User: My target is a DUF6673 domain-containing protein from Cellulosilyticum, possibly a single domain of it.

Target sequence: MIKVNDVELNFDVMDAVQLENYEAALLKVKNTNPAKGLSASGRIKEQCNVVKTFFDEACGAGTAEALFGDSYNYRTHYEAFESFINMISEETKKEQKAMDERVAKYTLNRAQRRAK

Starting minibinder: MKKELFKEFLKLVKKNPKGSKKGLEELYKWLKKNNISPAEVELFIIQAKLFFAVFDVDISEFLNLFYEYYKEEEQ

Here is the predicted structure of the unmutated complex.
């Protein structure tokens, strides 16, 4: 269970559908280009909306409202985004590390037979 | 430690906003020296786009050039 801003997000990196939604939402953030000519407040609002859309797409409708309400504070939105993607990254690393350790164990056993 | 690595990533990106070959090579070598995985590189790029967008700093050209450079070097 992942918590962001004291909100429990029901997200499981081993669930194929949830992970697919997360990956698609991340890709949209990656492909978003900032609008030109916006004021400082306009840029903040635009980026907060990018984050709100990300969370609703990755975790389901209503997620951004639960996390942020009607706030457009850049710091809270950026920190929530950073926190979430880092938590997912760490969970993914744990699963990859477990798999890599299994592969290394098989490779070591094969190398030991050849040497001996 | 991840926040410190990301701060240094931002400094390197901002240092060469036009994407000179020397700047791209410097960033790539730094990423490899610090064992930043391909998945982590992608997240750094996404976070940098979000971060710089509020400050009216156009780094889109650099990030696009770097991502293409990165993919070629990883082949």
């Amino acid at each position: 269970m992942i918590k962001v801003n004291d909100v429990e997000l029901n997200f499981d990196v081993m669930d194929a559908v949830q992970l697919e939604n997360y990956e698609a939402a991340l890709l949209k953030v990656k492909n978003t280009n900032p609008a030109k000519g916006l004021s400082a407040s306009g840029r903040i609002k635009e980026q907060c909306n990018v984050v709100k859309t990300f969370f609703d797409e990755a975790c389901g409708a209503g997620t951004a409202e639960a996390l942020f309400g009607d706030s457009y504070n850049y710091r809270t939105h950026y920190e929530a985004f950073e926190s979430f993607i880092n938590m997912i990254s760490e969970e993914t690393k744990k699963e990859q590390k477990a798999m890599d350790e299994r592969v290394a164990k098989y490779t070591l056993n094969r190398a030991q037979r050849r040497a001996k | 430690m991840k926040k410190e690595l990301f701060k240094e990533f931002l400094k390197l990106v901002k240092k060469n906003p036009k994407g000179s070959k020397k700047g791209l090579e410097e960033l790539y070598k730094w990423l490899k020296k610090n064992n930043i995985s391909p998945a982590e590189v992608e997240l750094f790029i996404i976070q940098a786009k979000l971060f710089f967008a509020v400050f009216d700093v156009d780094i889109s050209e650099f990030l696009n050039l770097f991502y293409e450079y990165y993919k070629e070097e990883e082949q």

How does this design sit?

Reply: Its third helix lies against a mostly helical site. Binder Ile46 and Leu50 cover a hydrophobic patch that includes target Leu26, Val29, Val51, Tyr78 and Phe81, while binder Glu40 and Glu42 form salt bridges with target Lys93 and Lys30, respectively. All structures and binding changes here are computed predictions, not laboratory measurements. Each step edits the best design so far.

User: Binder Leu43 rests on target Ile85; Phe51 and Phe55 only graze the target. Is Leu43Phe/Phe51Leu/Phe55Leu a stronger binder or a weaker one?

Reply: Neither; predicted binding is equivalent, so the starting design stays. Phe43 also reaches target Leu26, but binder Leu50 loses some packing, perhaps cancelling the gain.

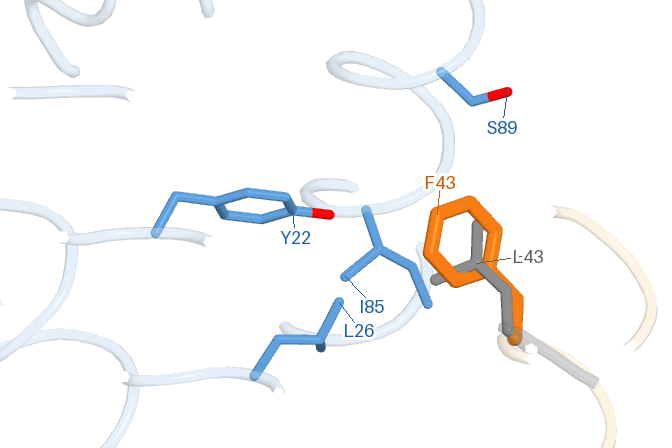
Leu43Phe near target Leu26 and Ile85, with the old side chain gray, the new one orange and target residues blue. Only one of the repeated predictions is pictured each time, with dashes for its possible hydrogen bonds; the text goes by what most predictions agree on, which may be fewer bonds.

User: Binder Lys2 is near target Lys93, Ile46 sits on the patch, and Phe51 skims its edge. How does Lys2Asp/Ile46Val/Phe51His affect recognition?

Reply: Predicted recognition is essentially the same, and nothing is kept. Asp2 removes a like-charge pairing without finding a partner, and His51 stays marginal. Val46 retains isoleucine's contacts, suggesting that a smaller branched side chain suffices.

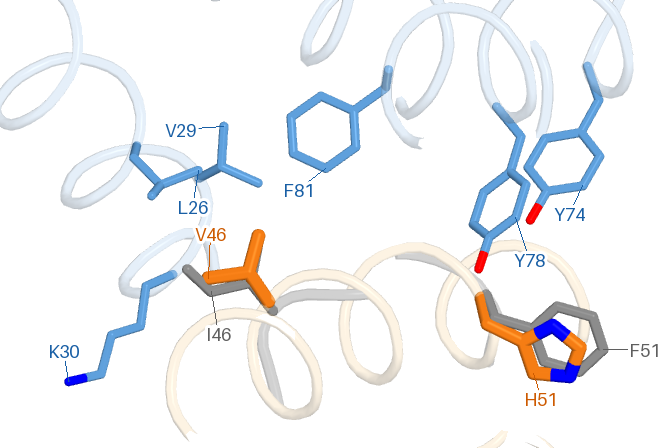
Ile46Val and Phe51His with target Leu26, Val29, Tyr74 and Phe81.

User: At the same patch and edge positions, does Ile46Phe/Phe51Leu make a better or worse binder?

Reply: A far worse one, by prediction, so it is dropped. No reliable bound arrangement emerges. Phe51Leu was tolerated in an earlier combination, so I suspect the ring at 46 crowds the patch.

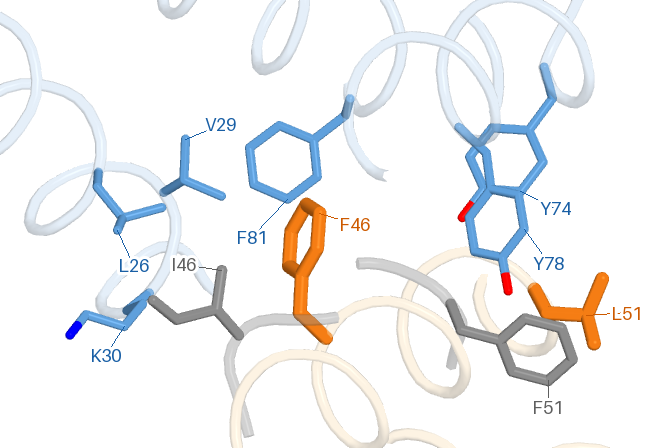
Ile46Phe and Phe51Leu with target Leu26, Val29, Tyr78 and Phe81.

User: Binder Ala53 touches target Pro34 and Gln47, and binder Lys2 still neighbours a like charge. What's the verdict on Lys2Arg/Ala53Ser?

Reply: No real change is predicted, so neither is kept. Ser53, still small, holds the same contacts. Arg2 hydrogen-bonds to target Asn86, but binder Glu40 loses its salt bridge, possibly an even trade.

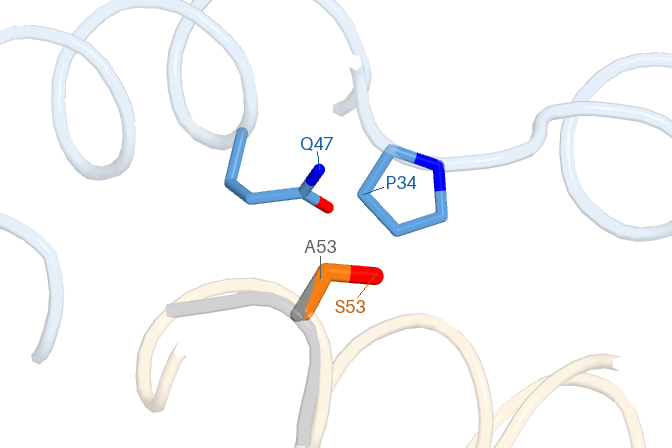
Ala53Ser beside target Pro34 and Gln47.

User: Binder Asp56 lies against target Arg43, and binder Tyr67 brushes target Lys30. Is Asp56Glu/Tyr67Leu stronger or weaker?

Reply: Neither, as modelled, so the start stands. The longer Glu56 forms a salt bridge with target Arg43, and Leu67 has no steady contact. Competition from water may leave that charge pair worth little.

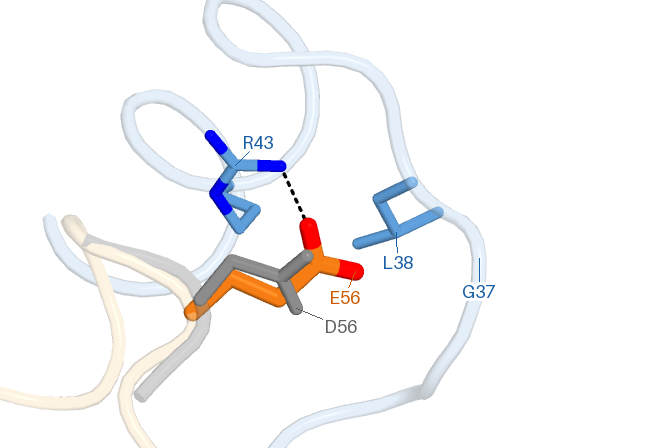
Asp56Glu near target Leu38 and Arg43.

User: Lys3Pro/Ile46Tyr/Asp56Ser changes a faint contact with target Glu82, the patch contact and the packing on target Arg43. What happens to recognition?

Reply: It is predicted to suffer badly, and the edits are discarded. The binder has no dependable placement. Another ring at 46 fits the crowding explanation, although proline in the first helix or Ser56 could contribute.

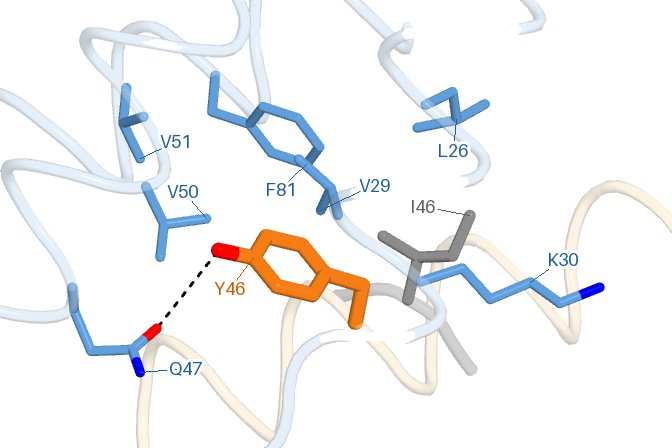
Ile46Tyr with target Leu26, Val29, Val50 and Phe81.

User: Binder Glu42 pairs with target Lys30, and binder Gln47 touches target Ile85. Is Glu42Phe/Gln47Ala better or worse?

Reply: It is predicted to bind better, and both edits carry forward. Phe42 spreads over target Leu26, Leu27 and Lys30, while Ala47 makes only light contact. Covering the leucines and lysine's hydrocarbon stem may outweigh the salt bridge, and alanine may let the helix settle, but their shares cannot be separated.

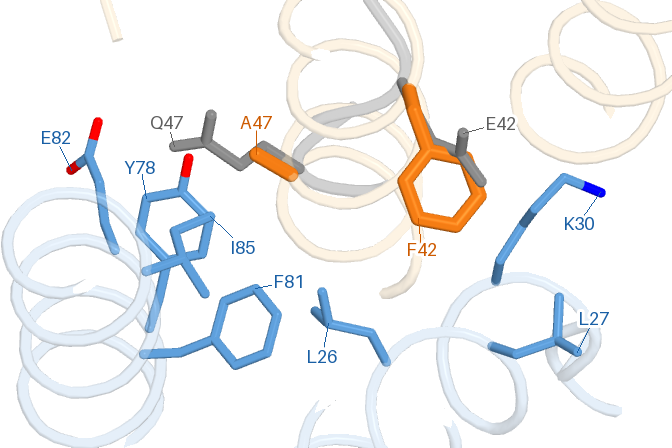
Glu42Phe and Gln47Ala with target Leu26, Leu27, Lys30 and Ile85.

User: Binder Phe42 now covers those leucines, Lys3 has no steady partner, and Phe52 grazes target Tyr74. What's the verdict on Lys3His/Phe42Leu/Phe52His?

Reply: Unfavorable: much weaker predicted binding, so none is kept. Leu42 retains only target Lys30, and neither histidine adds contact. Uncovering the leucines probably hurts, though His52 might also disturb the binder's fold.

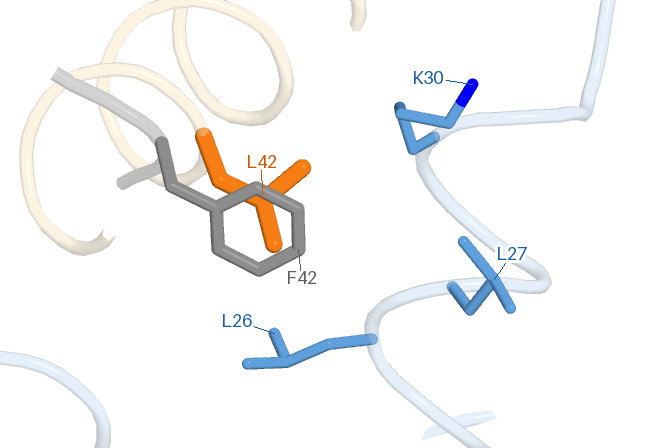
Phe42Leu with target Leu26, Leu27 and Lys30.

User: Binder Phe51 now meets target Tyr78 and makes a backbone hydrogen bond to target Tyr74; binder Tyr67 leans on target Lys30. Is Phe51Leu/Tyr67Phe stronger or weaker?

Reply: Weaker in the prediction, so it is set aside. Both new residues keep their packing, but the hydrogen bond disappears. The starting design lacked that bond, which might explain why Phe51Leu was once tolerated; losing tyrosine's hydroxyl could also matter.

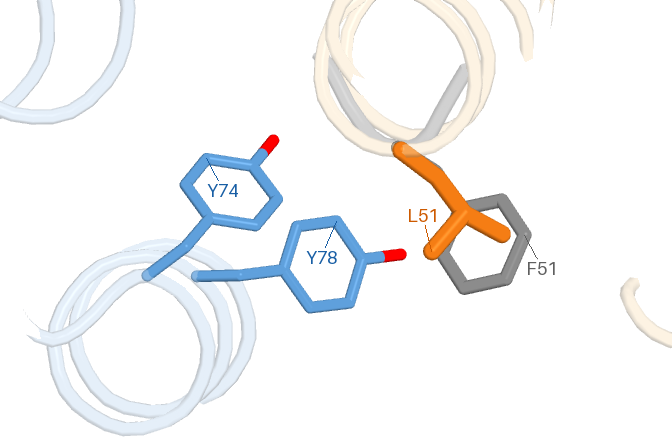
Phe51Leu beside target Tyr74 and Tyr78.

User: Binder Leu43 now makes only glancing contacts, while Ser60 hydrogen-bonds to target Asn33 and touches target Pro34. How does Leu43Val/Ser60Gly affect recognition?

Reply: Predicted recognition falls sharply, and both are dropped. Val43 reaches target Ile85, but Gly60 loses serine's contacts. Both replacements also favor helices less, which may add to the cost.

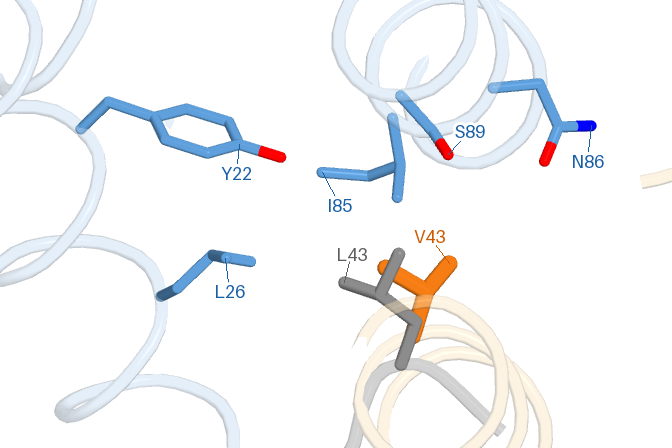
Leu43Val with target Tyr22, Leu26 and Ile85.

User: Binder Glu61 forms a salt bridge with target Lys36, and binder Phe52 skims target Tyr74. Is Phe52Leu/Glu61Pro better or worse?

Reply: Far worse, as computed, so neither stays. Both positions lose touch with the target. Proline may also distort the fourth helix, consistent with binder Val57 leaving target Pro34.

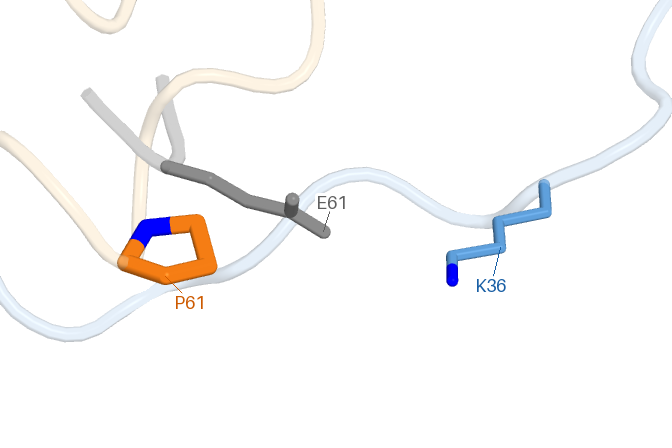
Glu61Pro near target Lys36.

User: Binder Leu50 nestles among target Val51, Tyr78 and Phe81, while binder Phe52 remains peripheral. What's the verdict on Leu50Glu/Phe52Met?

Reply: Much weaker binding is expected, and the pair is rejected. The new contacts are too uncertain to describe, but burying a charge in a hydrophobic pocket is a likely problem.

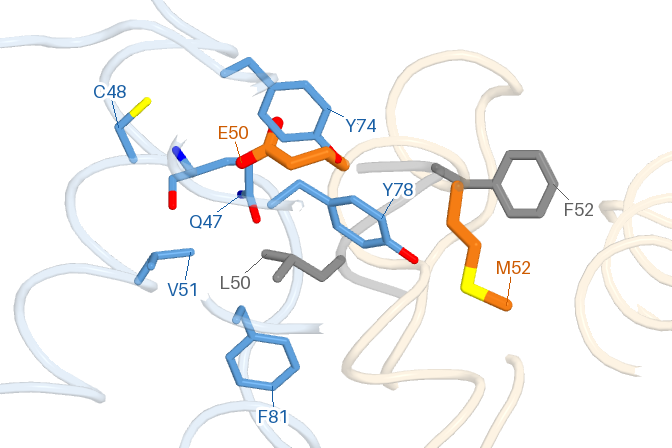
Leu50Glu and Phe52Met overlaid on the earlier design's pose, with target Val51, Tyr74, Tyr78 and Phe81.

User: Leu43Ile/Ala53Val/Tyr67Phe alters a light touch on target Leu26, packing on target Pro34 and Gln47, and packing on target Lys30. Stronger or weaker?

Reply: Far weaker, by prediction, so nothing carries forward. No trustworthy complex emerges. Valine may be too bulky where alanine and serine fit, although the other two positions were also edited in earlier setbacks.

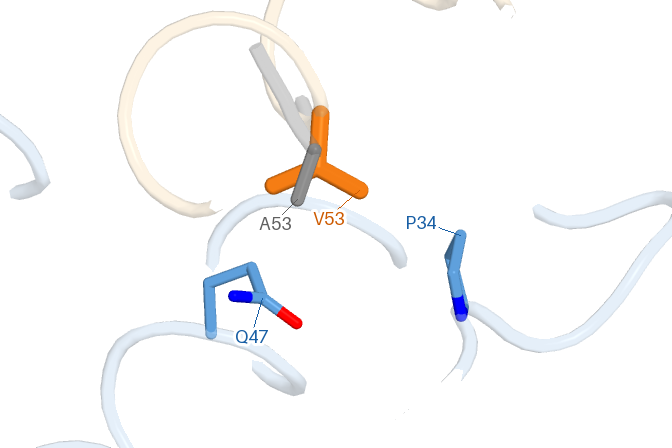
Ala53Val beside target Pro34 and Gln47.

User: Binder Lys49 hydrogen-bonds to the backbone of target Lys30 and Thr32 and, like binder Asn64, to target Asn33. Binder Phe6 brushes target Tyr78 and Glu82. How does Phe6Tyr/Lys49Arg/Asn64His affect recognition?

Reply: Modelled recognition suffers greatly, and the edits are abandoned. With the placement uncertain, I can only infer that the bulkier arginine and histidine may upset the hydrogen bonds along this target loop.

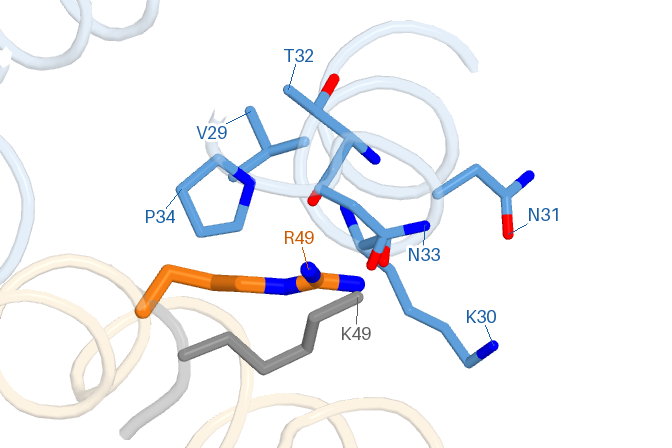
Lys49Arg overlaid on the earlier design's pose, with target Lys30, Thr32 and Asn33.

User: Binder Val54 contacts target Arg43, Ile44, Gln47 and Tyr74; binder Val57 meets target Pro34; binder Phe6 remains marginal. Is Phe6His/Val54Pro/Val57Pro better or worse?

Reply: Better, as predicted, making it the best design so far. Pro54 keeps valine's contacts, including the backbone hydrogen bond to target Arg43, and adds packing there. Pro57 stays on target Pro34, and His6 remains marginal. Prolines near helix ends may stiffen the connecting turn, though no edit is isolated.

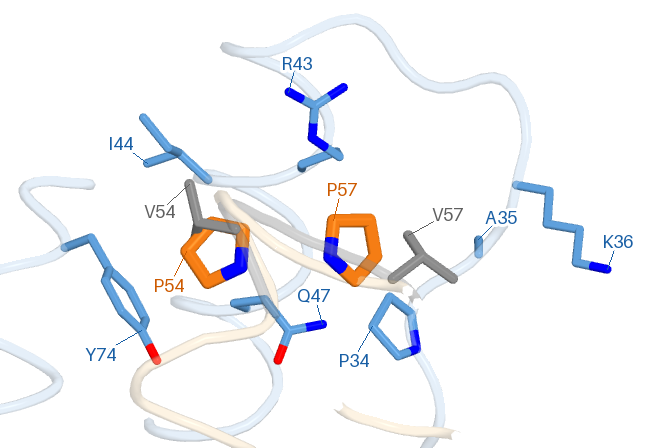
Val54Pro and Val57Pro with target Pro34, Arg43, Ile44 and Tyr74.

User: Binder Leu50 now also reaches target Val29 from its pocket, and binder Phe55 touches target Ile44. What's the verdict on Leu50Phe/Phe55Tyr?

Reply: Strongly unfavorable for predicted binding, so both are dropped. Phe50 trades target Val29 and Phe81 for packing on target Gln47 and Tyr74, while Tyr55 leaves target Ile44. The pocket seems to need leucine's shape as well as its hydrophobicity.

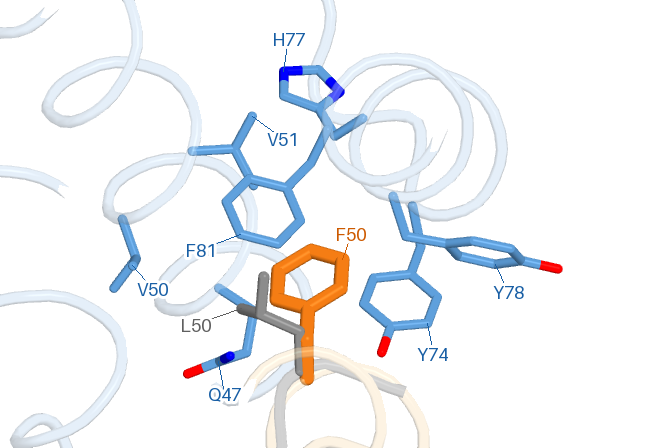
Leu50Phe with target Gln47, Val51, Tyr74 and Phe81.

User: Binder Met1 contacts target Ile85, Asn86 and Ser89; binder Ala47 grazes target Tyr78, Phe81 and Ile85. Is Met1Arg/Ala47Val stronger or weaker?

Reply: Weaker, as modelled, and it is not kept. Val47 gains packing on target Tyr78 and Ile85, but Arg1 finds no steady partner. Losing methionine's contacts may outweigh the gain, or valine may suit the helix less.

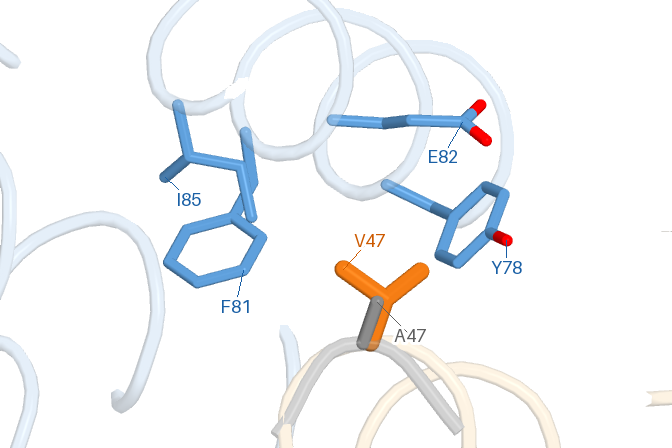
Ala47Val with target Tyr78, Phe81 and Ile85.

User: Binder Glu4 has no steady target contact, and Ile46 still covers target Leu26, Val29, Lys30 and Phe81. How does Glu4Lys/Ile46Val affect recognition?

Reply: Predicted recognition improves, and both edits are kept. Lys4 stays unpartnered and Val46 releases target Leu26, while binder Leu50 gains target Val50 and binder Phe55 gains target Tyr74. Valine may let the helix reseat, but it was neutral in an earlier combination, so the changed surroundings or Lys4 may matter.

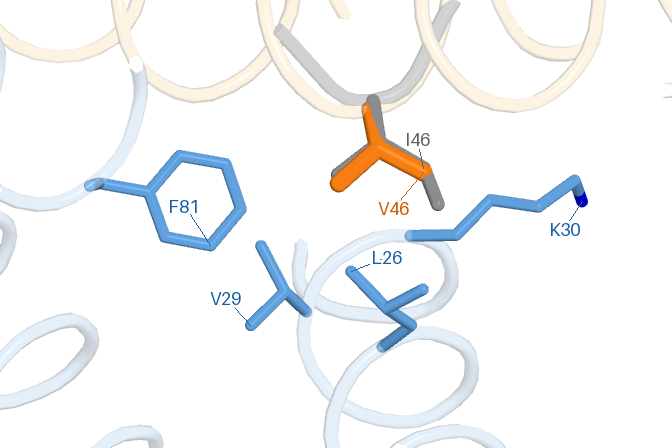
Ile46Val with target Leu26, Val29, Lys30 and Phe81.

User: Binder His6 is marginal, Ser20 has no steady target contact, and Pro54 sits against target Arg43, Ile44, Gln47 and Tyr74. Is His6Phe/Ser20Gly/Pro54Val better or worse?

Reply: A worse binder is predicted, so the edits are left out. Val54 keeps the same partners, yet binder Leu50 and Phe55 lose some packing. Proline may help position its neighbours, though the other edits could be responsible.

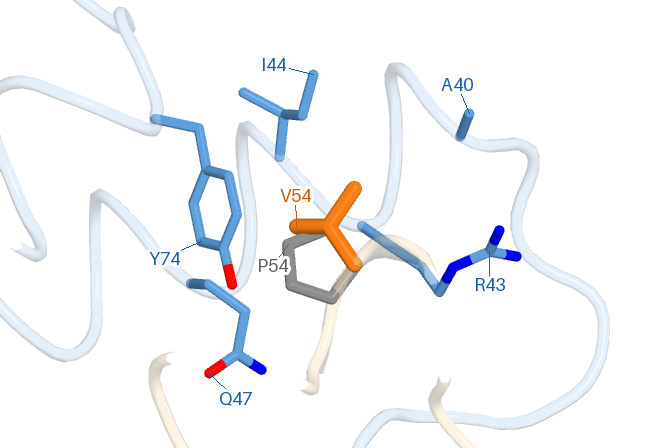
Pro54Val with target Arg43, Ile44, Gln47 and Tyr74.

User: Which design is best overall?

Reply: The one carrying Glu4Lys/Phe6His/Glu42Phe/Ile46Val/Gln47Ala/Val54Pro/Val57Pro. It is predicted to bind far better than the start, with a confidently modelled interface.

Final sequence: MKKKLHKEFLKLVKKNPKGSKKGLEELYKWLKKNNISPAEVFLFIVAAKLFFAPFDPDISEFLNLFYEYYKEEEQ

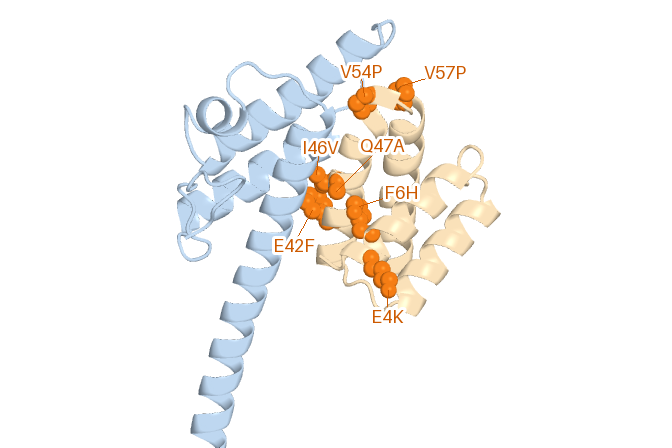
The final complex, with the target pale blue, the binder pale orange and side chains that differ from the start as orange spheres.

User: What does this target want from a binder?

Reply: The predictions favor a carefully sized hydrophobic helix face: an aromatic at binder position 42 over target Leu26 and Leu27, valine or isoleucine at 46, and leucine at 50 against target Val51, Tyr78 and Phe81. They also favor small residues at binder positions 47 and 53, phenylalanines at 51, 52 and 55, and prolines at 54 and 57. Around that face, binder Lys49, Ser60 and Asn64 hydrogen-bond to target Asn33, binder Met1 covers target Ile85, and binder Tyr67 rests on target Lys30.

They disfavor rings at 46, a charge or ring at 50, proline at 61, and disturbing the hydrogen bonds around target Asn33. Because every step combines edits, each single-position preference remains an inference.